Antibody variants against a rhodanese-like domain

The surface this antibody Fv covers is a helix near the target's N-terminus, together with neighbouring loops, strands and the end of another helix. The target is a rhodanese-like domain-containing protein from Cylindrospermopsis.

Target sequence: MSNLTAEASELIARLRWGQPALTIVDLRDRPTYNHHRITGAISIPLGNLAERAKSSIHQDRQIYVYGENDMHATQGANILESAGFRNVGIISGGLPAWKTFGGPTEGFKP

Starting Fv: VH: QVQLVQSGAEVKKPGASVKVSCKAFGYTFTSNIMHWVRQAPGQGLEWVGWINPKSGGTRYAQKFQGRVTMTRDTSISTAYMELSRLRSDDTAVYYCARAPIFRFARMDSWGQGTMVTVSS VL: DIQMTQSPSSVSASVGDRVTIACQASQYINAFLNWYQQRPGKAPQLLIYAASNLHSGVPSRFSGSGSGTDFTLTINSLQPEDFATYYCQQYYDPPGTFGGGTKLEIK

The two are predicted to dock like this:
């Protein structure tokens, strides 16, 4: 189901090349998201992910999720796929891998 | 299994335009990026640009901006590259190359190339 | 644009030799570098992605290393089919610039 796994390096390069056409969802809790996150990621914790995604994201949108770890991300991807989103993948290694490859981040305090 | 088949060789005069086609087989056309790369005779490879077939979005190398247009027809799984105001230094073999959208930089399948000769 | 400098521009070697080809970026590119092989009269083929990962079906005698600005492609125990031109390409920033190529010739 969540066999679409993206390495952070590939997504970072894609964004640098100006073809984003994707939505990044942070599955971590809101305080963790507020502190430090992938630039442009939206906060939708796992508990109400399906409902909030349906109300705010077009079903044909390409979505990448990340969480505390890849198991958490896989859970979120499975929830979105069950809710009718067809283009869902996970960012392998989450925020730590993103930082390692120099991806842009934001938050209240660096 | 994956195959990209390009249109045939073209001979053009300076100032003309050329449109090269690239038909895709053996994979889902809209789930893969199409790159265009050229190679002048005896020279190295030069990236021209890419198109996302699902969205139609494009990115061109600055050198070609304003002269190149990349398009596609998803109903026949075909990508096109049109280069206008041709000059003799545009003489090259033009390749299409696909990359998985999740691995957009891995040009893992290439067309056979289309020779475009620009001569006065 | 990020410039990619390959060295040497050509090298002569014999079957069974070990060859190392260098590629240097004009600025930091992390590990966002691919290697391609082009046999005479043929389209290029992907060998290595992300500096060090072998593409599916590529023989283990090929290896890549490096990050930042300095990269190498190593071919152990050259085979007759390895005589070709090799290109590095950065994909850190557009345009995805290629090196000038290294032609590997039979001695």
């Amino acid at each position: 189901m969540s066999n679409l796994t993206a390495e952070a390096s590939e997504l970072i390069a894609r964004l640098r090349w100006g073809q984003p056409a994707l939505t990044i969802v942070d599955l971590r809790d809101r305080p963790t998201y507020n502190h430090h996150r992938i630039t442009g990621a939206i906060s939708i914790p796992l508990g109400n992910l399906a409902e909030r995604a349906k109300s705010s994201i077009h079903q044909d949108r390409q979505i990448y999720v990340y969480g505390e770890n890849d198991m958490h991300a896989t859970q979120g991807a499975n929830i979105l796929e069950s809710a009718g989103f067809r283009n869902v993948g996970i960012i392998s290694g989450g925020l730590p891998a993103w930082k390692t490859f120099g991806g842009p981040t934001e938050g209240f305090k660096p | 299994q994956v195959q990209l088949v390009q249109s045939g060789a073209e001979v053009k005069k300076p100032g003309a335009s050329v449109k090269v086609s690239c038909k895709a087989f053996g994979y889902t056309f809209t789930s893969n990026i199409m790159h265009w790369v050229r190679q002048a005779p005896g020279q190295g490879l030069e990236w021209v640009g890419w198109i996302n077939p699902k969205s139609g979005g494009t990115r061109y190398a600055q050198k070609f901006q304003g002269r190149v247009t990349m398009t596609r027809d998803t109903s026949i799984s075909t990508a096109y590259m049109e280069l206008s105001r041709l000059r003799s230094d545009d003489t090259a073999v033009y390749y299409c190359a696909r990359a998985p959208i999740f691995r957009f930089a891995r040009m893992d399948s290439w067309g056979q190339g289309t020779m475009v000769t620009v001569s006065s | 644009d990020i410039q990619m400098t390959q060295s040497p521009s050509s090298v002569s070697a014999s079957v069974g030799d070990r060859v190392t080809i260098a590629c240097q970026a004009s600025q930091y590119i992390n590990a966002f570098l691919n290697w391609y092989q082009q046999r005479p009269g043929k389209a290029p083929q992907l060998l290595i992605y992300a500096a060090s990962n072998l593409h599916s079906g590529v023989p283990s005698r090929f290896s890549g290393s490096g990050s930042g600005t300095d990269f190498t492609l190593t071919i152990n125990s050259l085979q007759p089919e390895d005589f070709a031109t090799y290109y590095c390409q950065q994909y850190y920033d557009p345009p995805g610039t290629f090196g000038g190529g290294t032609k590997l010739e039979i001695k």

Nothing here is measured; every structure and outcome is a prediction. Numbering is sequential along each chain. Binder residues are marked heavy or light, and all others belong to the target.

At the start, heavy CDR3 reaches Glu10, Ala13, Arg14 and Trp17 on the helix and Tyr64 on a strand, while the light chain meets Ser9, Ile12, Ala13, Arg16, Trp17 and Phe101. Each mutant is made from, and compared with, the best design so far, called the working design.

1. Does light Y92W reduce the binder's affinity for the target? No, predicted affinity seems steady. Either ring in this CDR3 position lies against Arg16, and the hydrogen bond to that residue comes from the binder's backbone, which probably explains the tolerance. Light Asn30 loses its hydrogen bond to the Phe101 backbone at no evident cost. The starting Fv remains the working design.

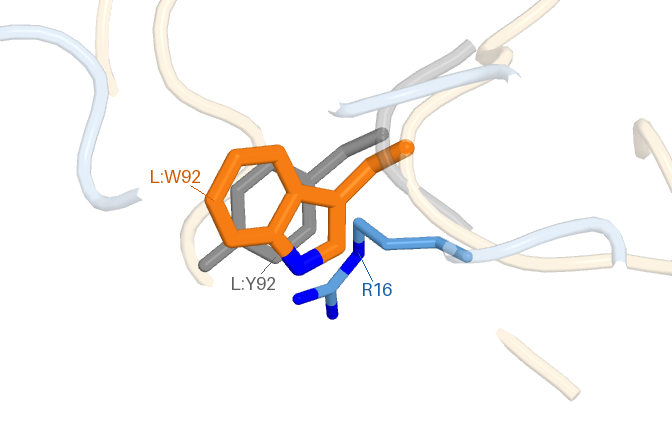
Light Y92W beside Arg16, with the old side chain gray, the new one orange and the target blue. The close-ups each come from a single predicted structure, whose polar contacts are dashed; a bond that most other predictions lack is treated as absent in the text.

2. What's the likely effect of light F32Y? Likely no real change. This CDR1 ring rests on Ser9, Ile12, Ala13 and Phe101, and tyrosine keeps all of that while adding a hydrogen bond to the Phe101 backbone. The new bond may only repay the cost of taking a hydroxyl out of water. Phenylalanine stays.

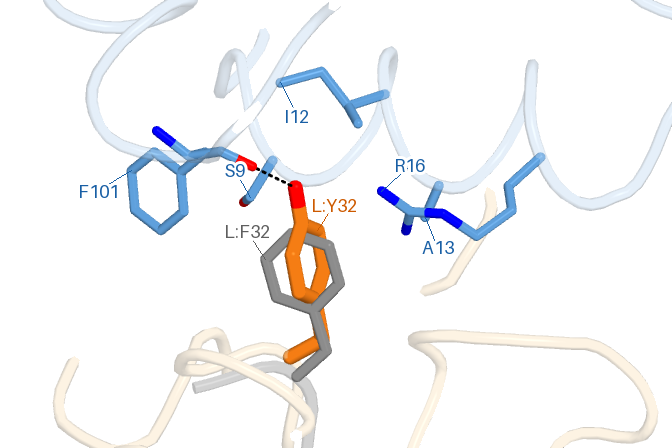
Light F32Y among Ser9, Ile12, Ala13, Arg16 and Phe101.

3. Is heavy I101E + light P95F likely to make the binder stickier toward the target? No, likely less sticky. In the two CDR3 loops, heavy Ile101 only grazes Arg14 and Gln62, and light Pro95 grazes Trp17. The mutant cannot be placed reliably on the target, so contacts offer no explanation, and neither replacement can be blamed alone.

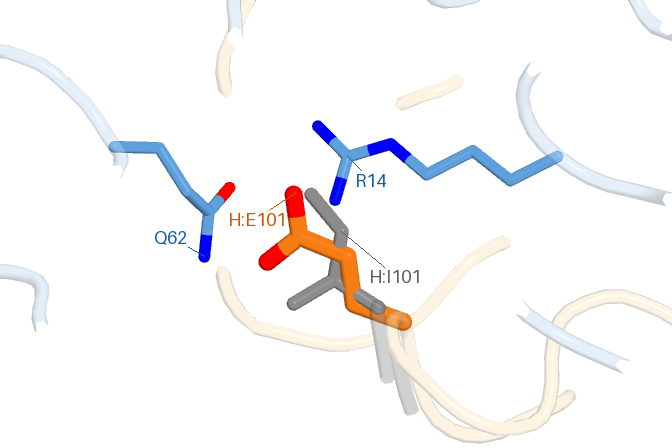
Heavy I101E with Arg14 and Gln62.

4. Would heavy N52D leave the binder binding any differently from the working design? Yes, far more strongly, by prediction. The CDR2 asparagine has no stable contact, and aspartate merely brushes Gln62. The larger changes are in CDR3: heavy Phe102 gains Ile63, heavy Arg103 moves from Glu10 to Ala6, and heavy Arg106 hydrogen-bonds to the Thr5 backbone. The benefit therefore looks indirect, perhaps from the new charge settling the neighbouring loop. This mutant becomes the working design.

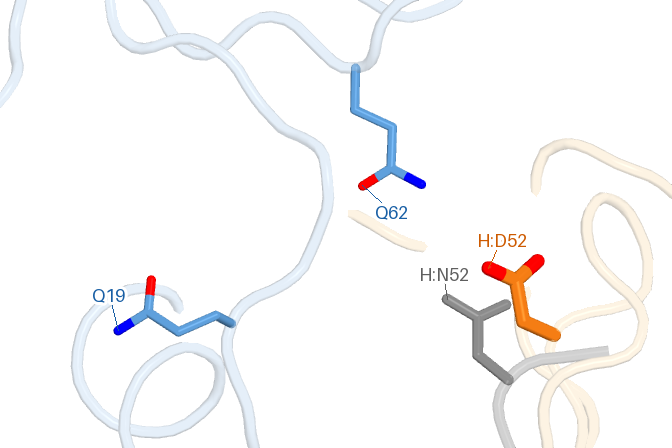
Heavy N52D near Gln19 and Gln62.

5. Does heavy R59W + heavy R103H reduce affinity? Yes, computed affinity seems to decrease. In CDR2, heavy Arg59 hydrogen-bonds to the Trp17 backbone, whereas tryptophan just leans on that residue. Heavy Arg103 lies along Leu4, Thr5 and Ala6 and bonds to the Thr5 backbone, whereas histidine turns to bond with Glu10. Giving up these holds on the target's backbone may be the cost, but the two effects cannot be separated.

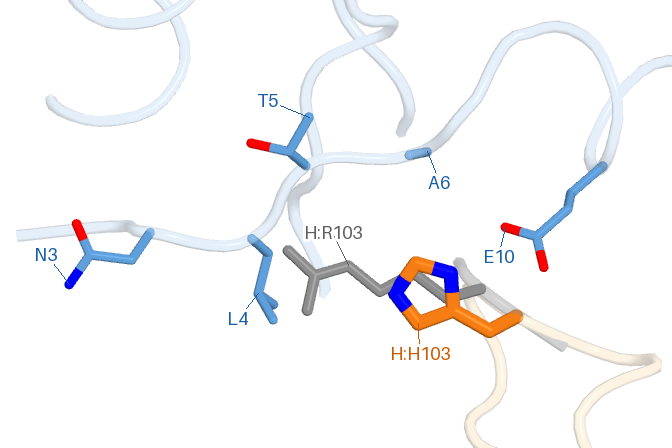
Heavy R103H with Leu4, Thr5, Ala6 and Glu10.

6. What's the likely effect of heavy F102V? Likely a large loss in binding. The CDR3 phenylalanine nestles among Leu4, Gln62, Ile63, Tyr64, Asn87, Val88 and Gly89, with its backbone hydrogen-bonded to Tyr64. Valine still touches Tyr64 but loses the rest, including that bond. A short, branched side chain apparently cannot fill the space a flat ring occupies against these strands.

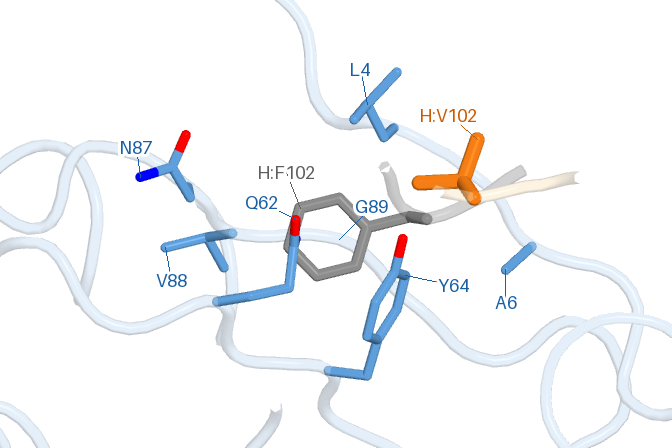
Heavy F102V among Leu4, Gln62, Tyr64, Asn87, Val88 and Gly89.

7. Is light A50K likely to make the binder stickier? No, likely less sticky. This CDR2 alanine sits against Glu7, and lysine forms a salt bridge with it. Meanwhile, heavy CDR3 loses contacts with Thr5, Ala6 and Ile63. An exposed salt bridge is often worth little, and making room for the long side chain may disturb the fit elsewhere.

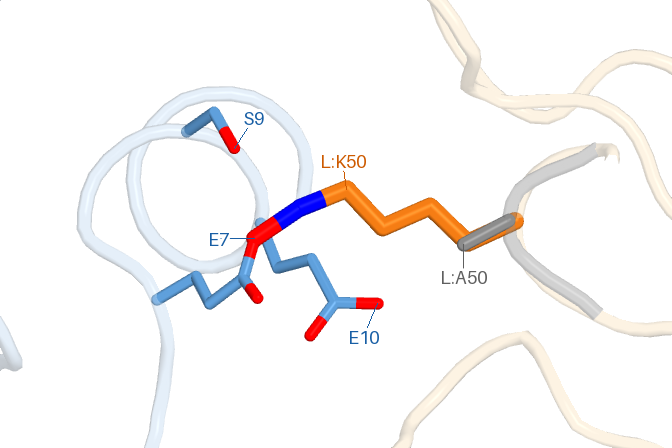
Light A50K near Glu7, Ser9 and Glu10, with the old binder laid onto the new pose.

8. Would heavy F102Y make the binder bind any differently? Yes, it is predicted to bind far more weakly. Tyrosine keeps only Leu4 and Tyr64 from the phenylalanine's surroundings, and the backbone hydrogen bond goes. Since the only addition is a hydroxyl, the site probably lacks either room or a polar partner at the ring's tip.

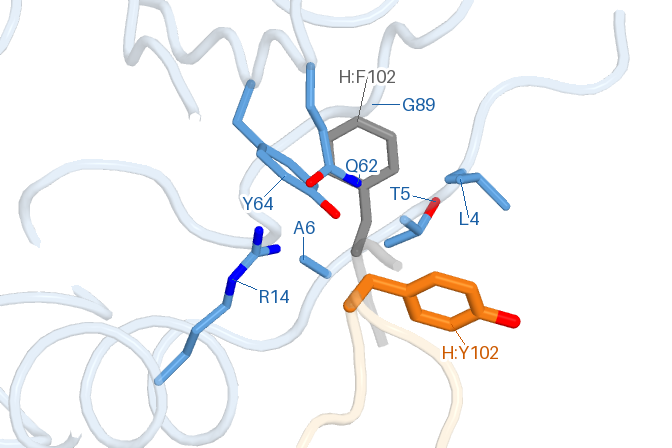
Heavy F102Y with Leu4, Arg14, Gln62, Tyr64 and Gly89.

9. Does light F32W reduce affinity? Yes, modelled affinity seems to fall sharply. Tryptophan keeps Ser9, Ile12 and Ala13 but trades Phe101 for Arg16, and heavy CDR3 again loses contacts with Thr5, Ala6 and Ile63. Given that tyrosine is tolerated, a single ring seems to suit the gap between the two helices better than a fused pair.

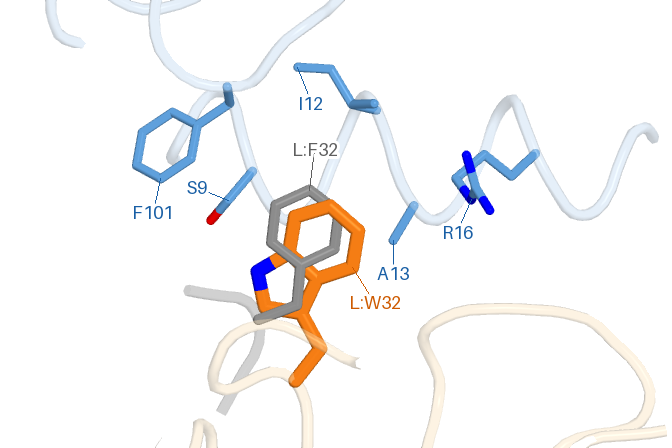
Light F32W among Ser9, Ile12, Ala13, Arg16 and Phe101.

10. What's the likely effect of heavy F102W? Likely a loss in binding, though milder than with valine or tyrosine. Tryptophan touches Leu4 and Tyr64 but gives up the other neighbours and the backbone bond. With smaller, more polar and larger side chains all falling short, this site appears to select for phenylalanine's particular shape.

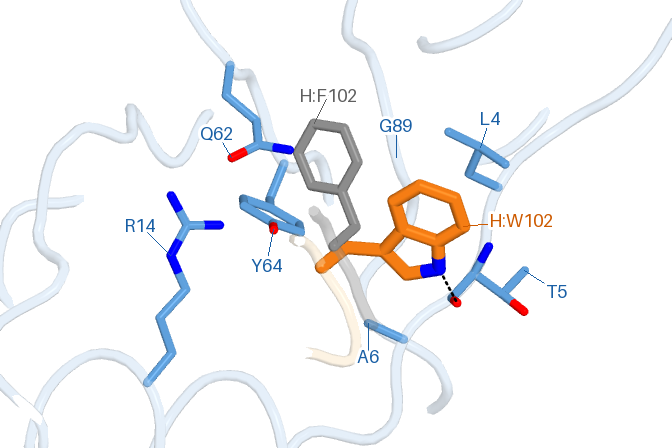
Heavy F102W with Leu4, Arg14, Gln62, Tyr64 and Gly89.

11. Is heavy R103N + light D93E likely to make the binder stickier? No, likely much less sticky. Asparagine hydrogen-bonds to Glu10 and abandons the arginine's hold on Leu4, Thr5 and Ala6. Light Asp93, in CDR3, has a salt bridge with Arg16, while the longer glutamate only skims Arg16 and Trp17. Both replacements remove contacts, so this mutant alone cannot apportion the loss.

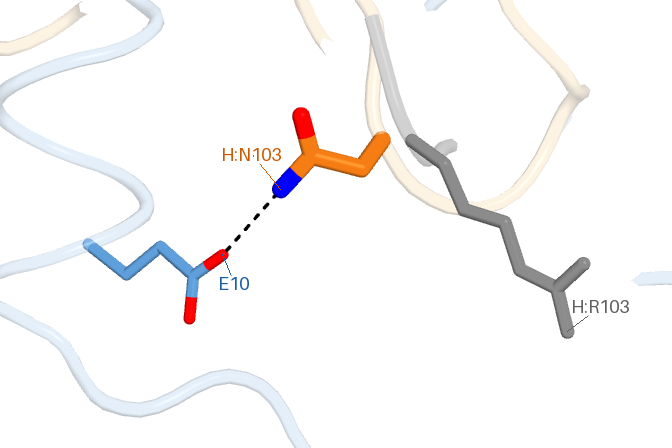
Heavy R103N beside Glu10, with the old binder laid onto the new pose.

12. Would heavy R103F leave binding any different from the working design's? Yes, much weaker in the prediction. The ring hardly reaches Thr5, Glu7 and Glu10, and it cannot donate arginine's hydrogen bond to the Thr5 backbone. A new bond from light Tyr91 to Glu10 does not compensate. The target's N-terminal loop seems to prefer a long, flexible donor to hydrophobic bulk.

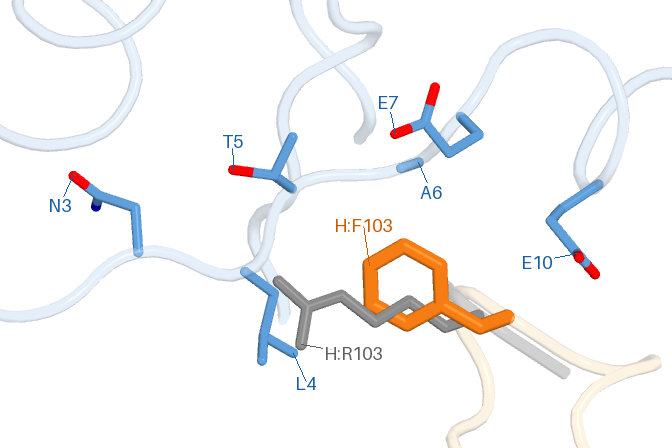
Heavy R103F with Leu4, Thr5, Ala6, Glu7 and Glu10.

13. Does light D93E + light P94A reduce affinity? No, predicted affinity seems to increase. The salt bridge to Arg16 disappears, as does the bond from heavy Arg106 to Thr5, while alanine rests on Trp17 just as proline does. Heavy Arg103 and heavy Phe104 both gain contact with Glu10. Removing proline's constraint may let light CDR3 seat better, though the pair does not isolate that effect. Both replacements enter the working design.

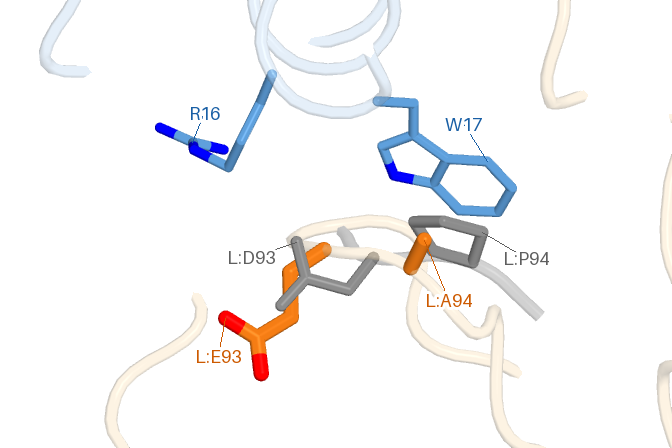
Light D93E + light P94A beside Arg16 and Trp17.

14. What's the likely effect of light A94P? Likely a large loss in binding. The restored proline touches Arg16 as well as Trp17, but light Asn30 lets go of Thr100 and Phe101, and heavy Lys54 loses its bond to the Asp60 backbone. Because light Glu93 is unchanged, this isolates alanine's advantage in that setting and suggests that it drives the previous gain. Proline's rigidity may shift how the whole Fv sits.

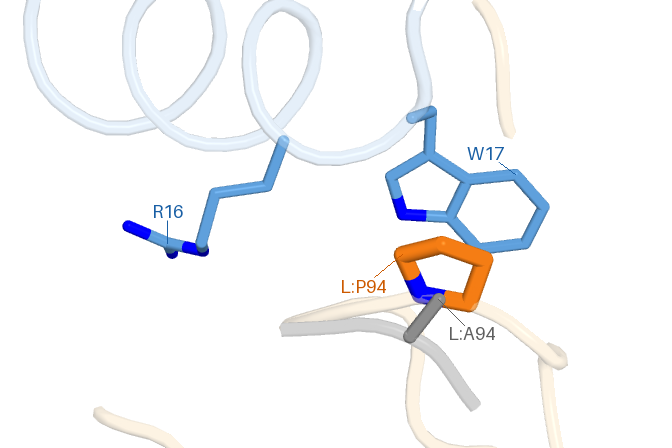
Light A94P beside Arg16 and Trp17.

15. Is light Y49E + light A94Y likely to make the binder stickier? No, likely far less sticky. Beforehand, light Tyr49 in the framework lies against Glu7, and light Ala94 against Trp17. The mutant yields no trustworthy arrangement of the complex. Repulsion between glutamates and crowding at Trp17 are both plausible, but neither can be checked against contacts.

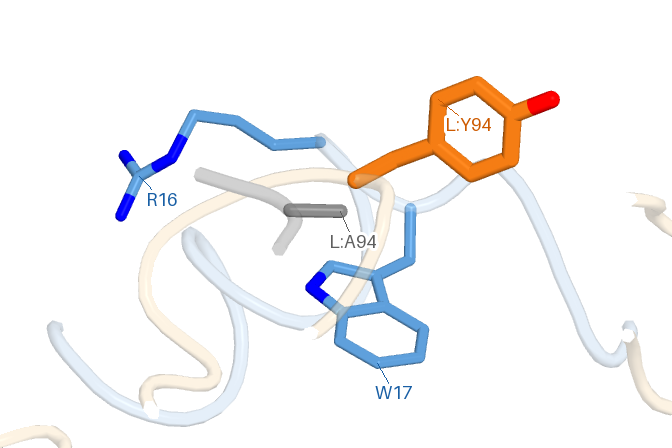
Light A94Y with Arg16 and Trp17.

16. Would heavy R103V make the binder bind any differently? Yes, it is expected to bind far more weakly. Valine keeps the contact with Glu10 but loses Ala6 and the hydrogen bond to the Thr5 backbone, with no changes elsewhere. Like histidine, asparagine and phenylalanine, it fails to hold the N-terminal loop, which points to arginine's reach and donor groups as the useful features.

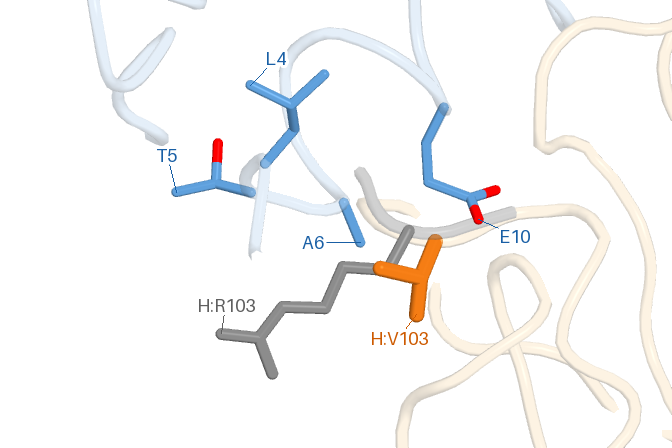
Heavy R103V with Leu4, Thr5, Ala6 and Glu10.

17. Does heavy F102K + light F32W reduce affinity? Yes, computed affinity seems to drop steeply. One phenylalanine normally lies against the strands around Tyr64, and the other spans Ile12 and Phe101. No dependable pose emerges to show the new contacts. Light F32W is unfavorable by itself, so the lysine's share is unknown, although a charge probably suits that snug site poorly.

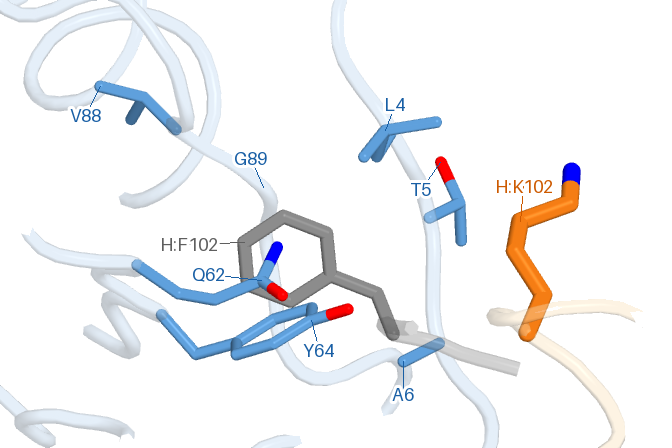
Heavy F102K among Leu4, Gln62, Tyr64, Val88 and Gly89.

18. What's the likely effect of heavy A105I? Likely a gain in binding. This CDR3 alanine makes no lasting contact, whereas isoleucine reaches Trp17, joining heavy Trp47, heavy Phe104 and light Ala94 around it. Heavy Phe104 loses its contact with Glu10, but covering more of the indole with a hydrophobic side chain plausibly outweighs that. The replacement is kept.

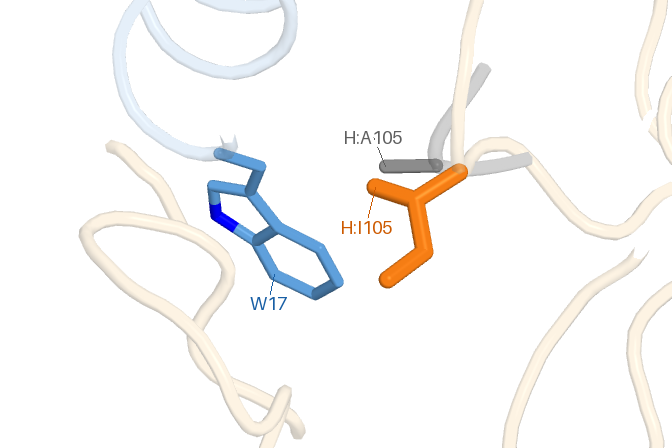
Heavy A105I beside Trp17.

The best design of the series carries heavy N52D + heavy A105I + light D93E + light P94A. It is predicted to bind far better than the start, and its interface is modelled with confidence.

Final Fv: VH: QVQLVQSGAEVKKPGASVKVSCKAFGYTFTSNIMHWVRQAPGQGLEWVGWIDPKSGGTRYAQKFQGRVTMTRDTSISTAYMELSRLRSDDTAVYYCARAPIFRFIRMDSWGQGTMVTVSS VL: DIQMTQSPSSVSASVGDRVTIACQASQYINAFLNWYQQRPGKAPQLLIYAASNLHSGVPSRFSGSGSGTDFTLTINSLQPEDFATYYCQQYYEAPGTFGGGTKLEIK

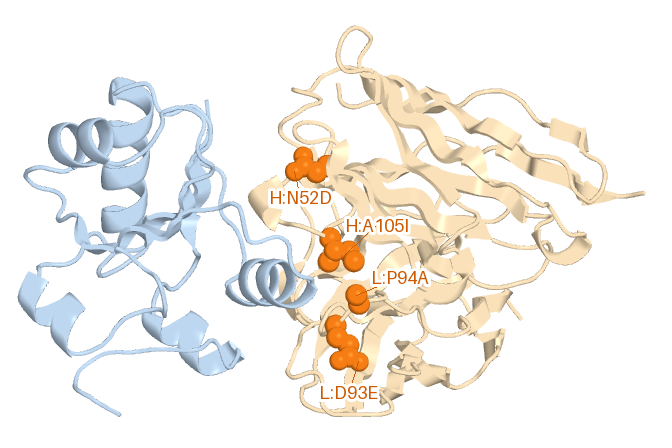
The whole final complex, with the target pale blue, the binder pale orange and side chains that differ from the start as orange spheres.

So what does this target want from a binder? The predictions favor an interface built around heavy CDR3. Heavy Phe102 fits against the strands at Tyr64, where valine, tyrosine and tryptophan all do worse. Heavy Arg103 supplies a long donor for the Thr5 backbone, which neither valine nor phenylalanine can replace. Heavy Phe104 covers the helix and heavy Arg106 pairs with Glu10, though neither is varied here.

Around Trp17, the predictions favor hydrophobic cover from heavy Ile105, and alanine over proline at light 94, at least beside light Glu93. Light 32 does best with a single aromatic ring between the helices, while light 92 accepts tyrosine or tryptophan. At the edge of the interface, aspartate is preferred to asparagine at heavy 52, apparently for an indirect reason.

They argue against enlarging rings that already fit, and against adding a polar contact at the expense of packing elsewhere, as lysine at light 50 does. On this surface, a new hydrogen bond or salt bridge is no guarantee of better predicted binding.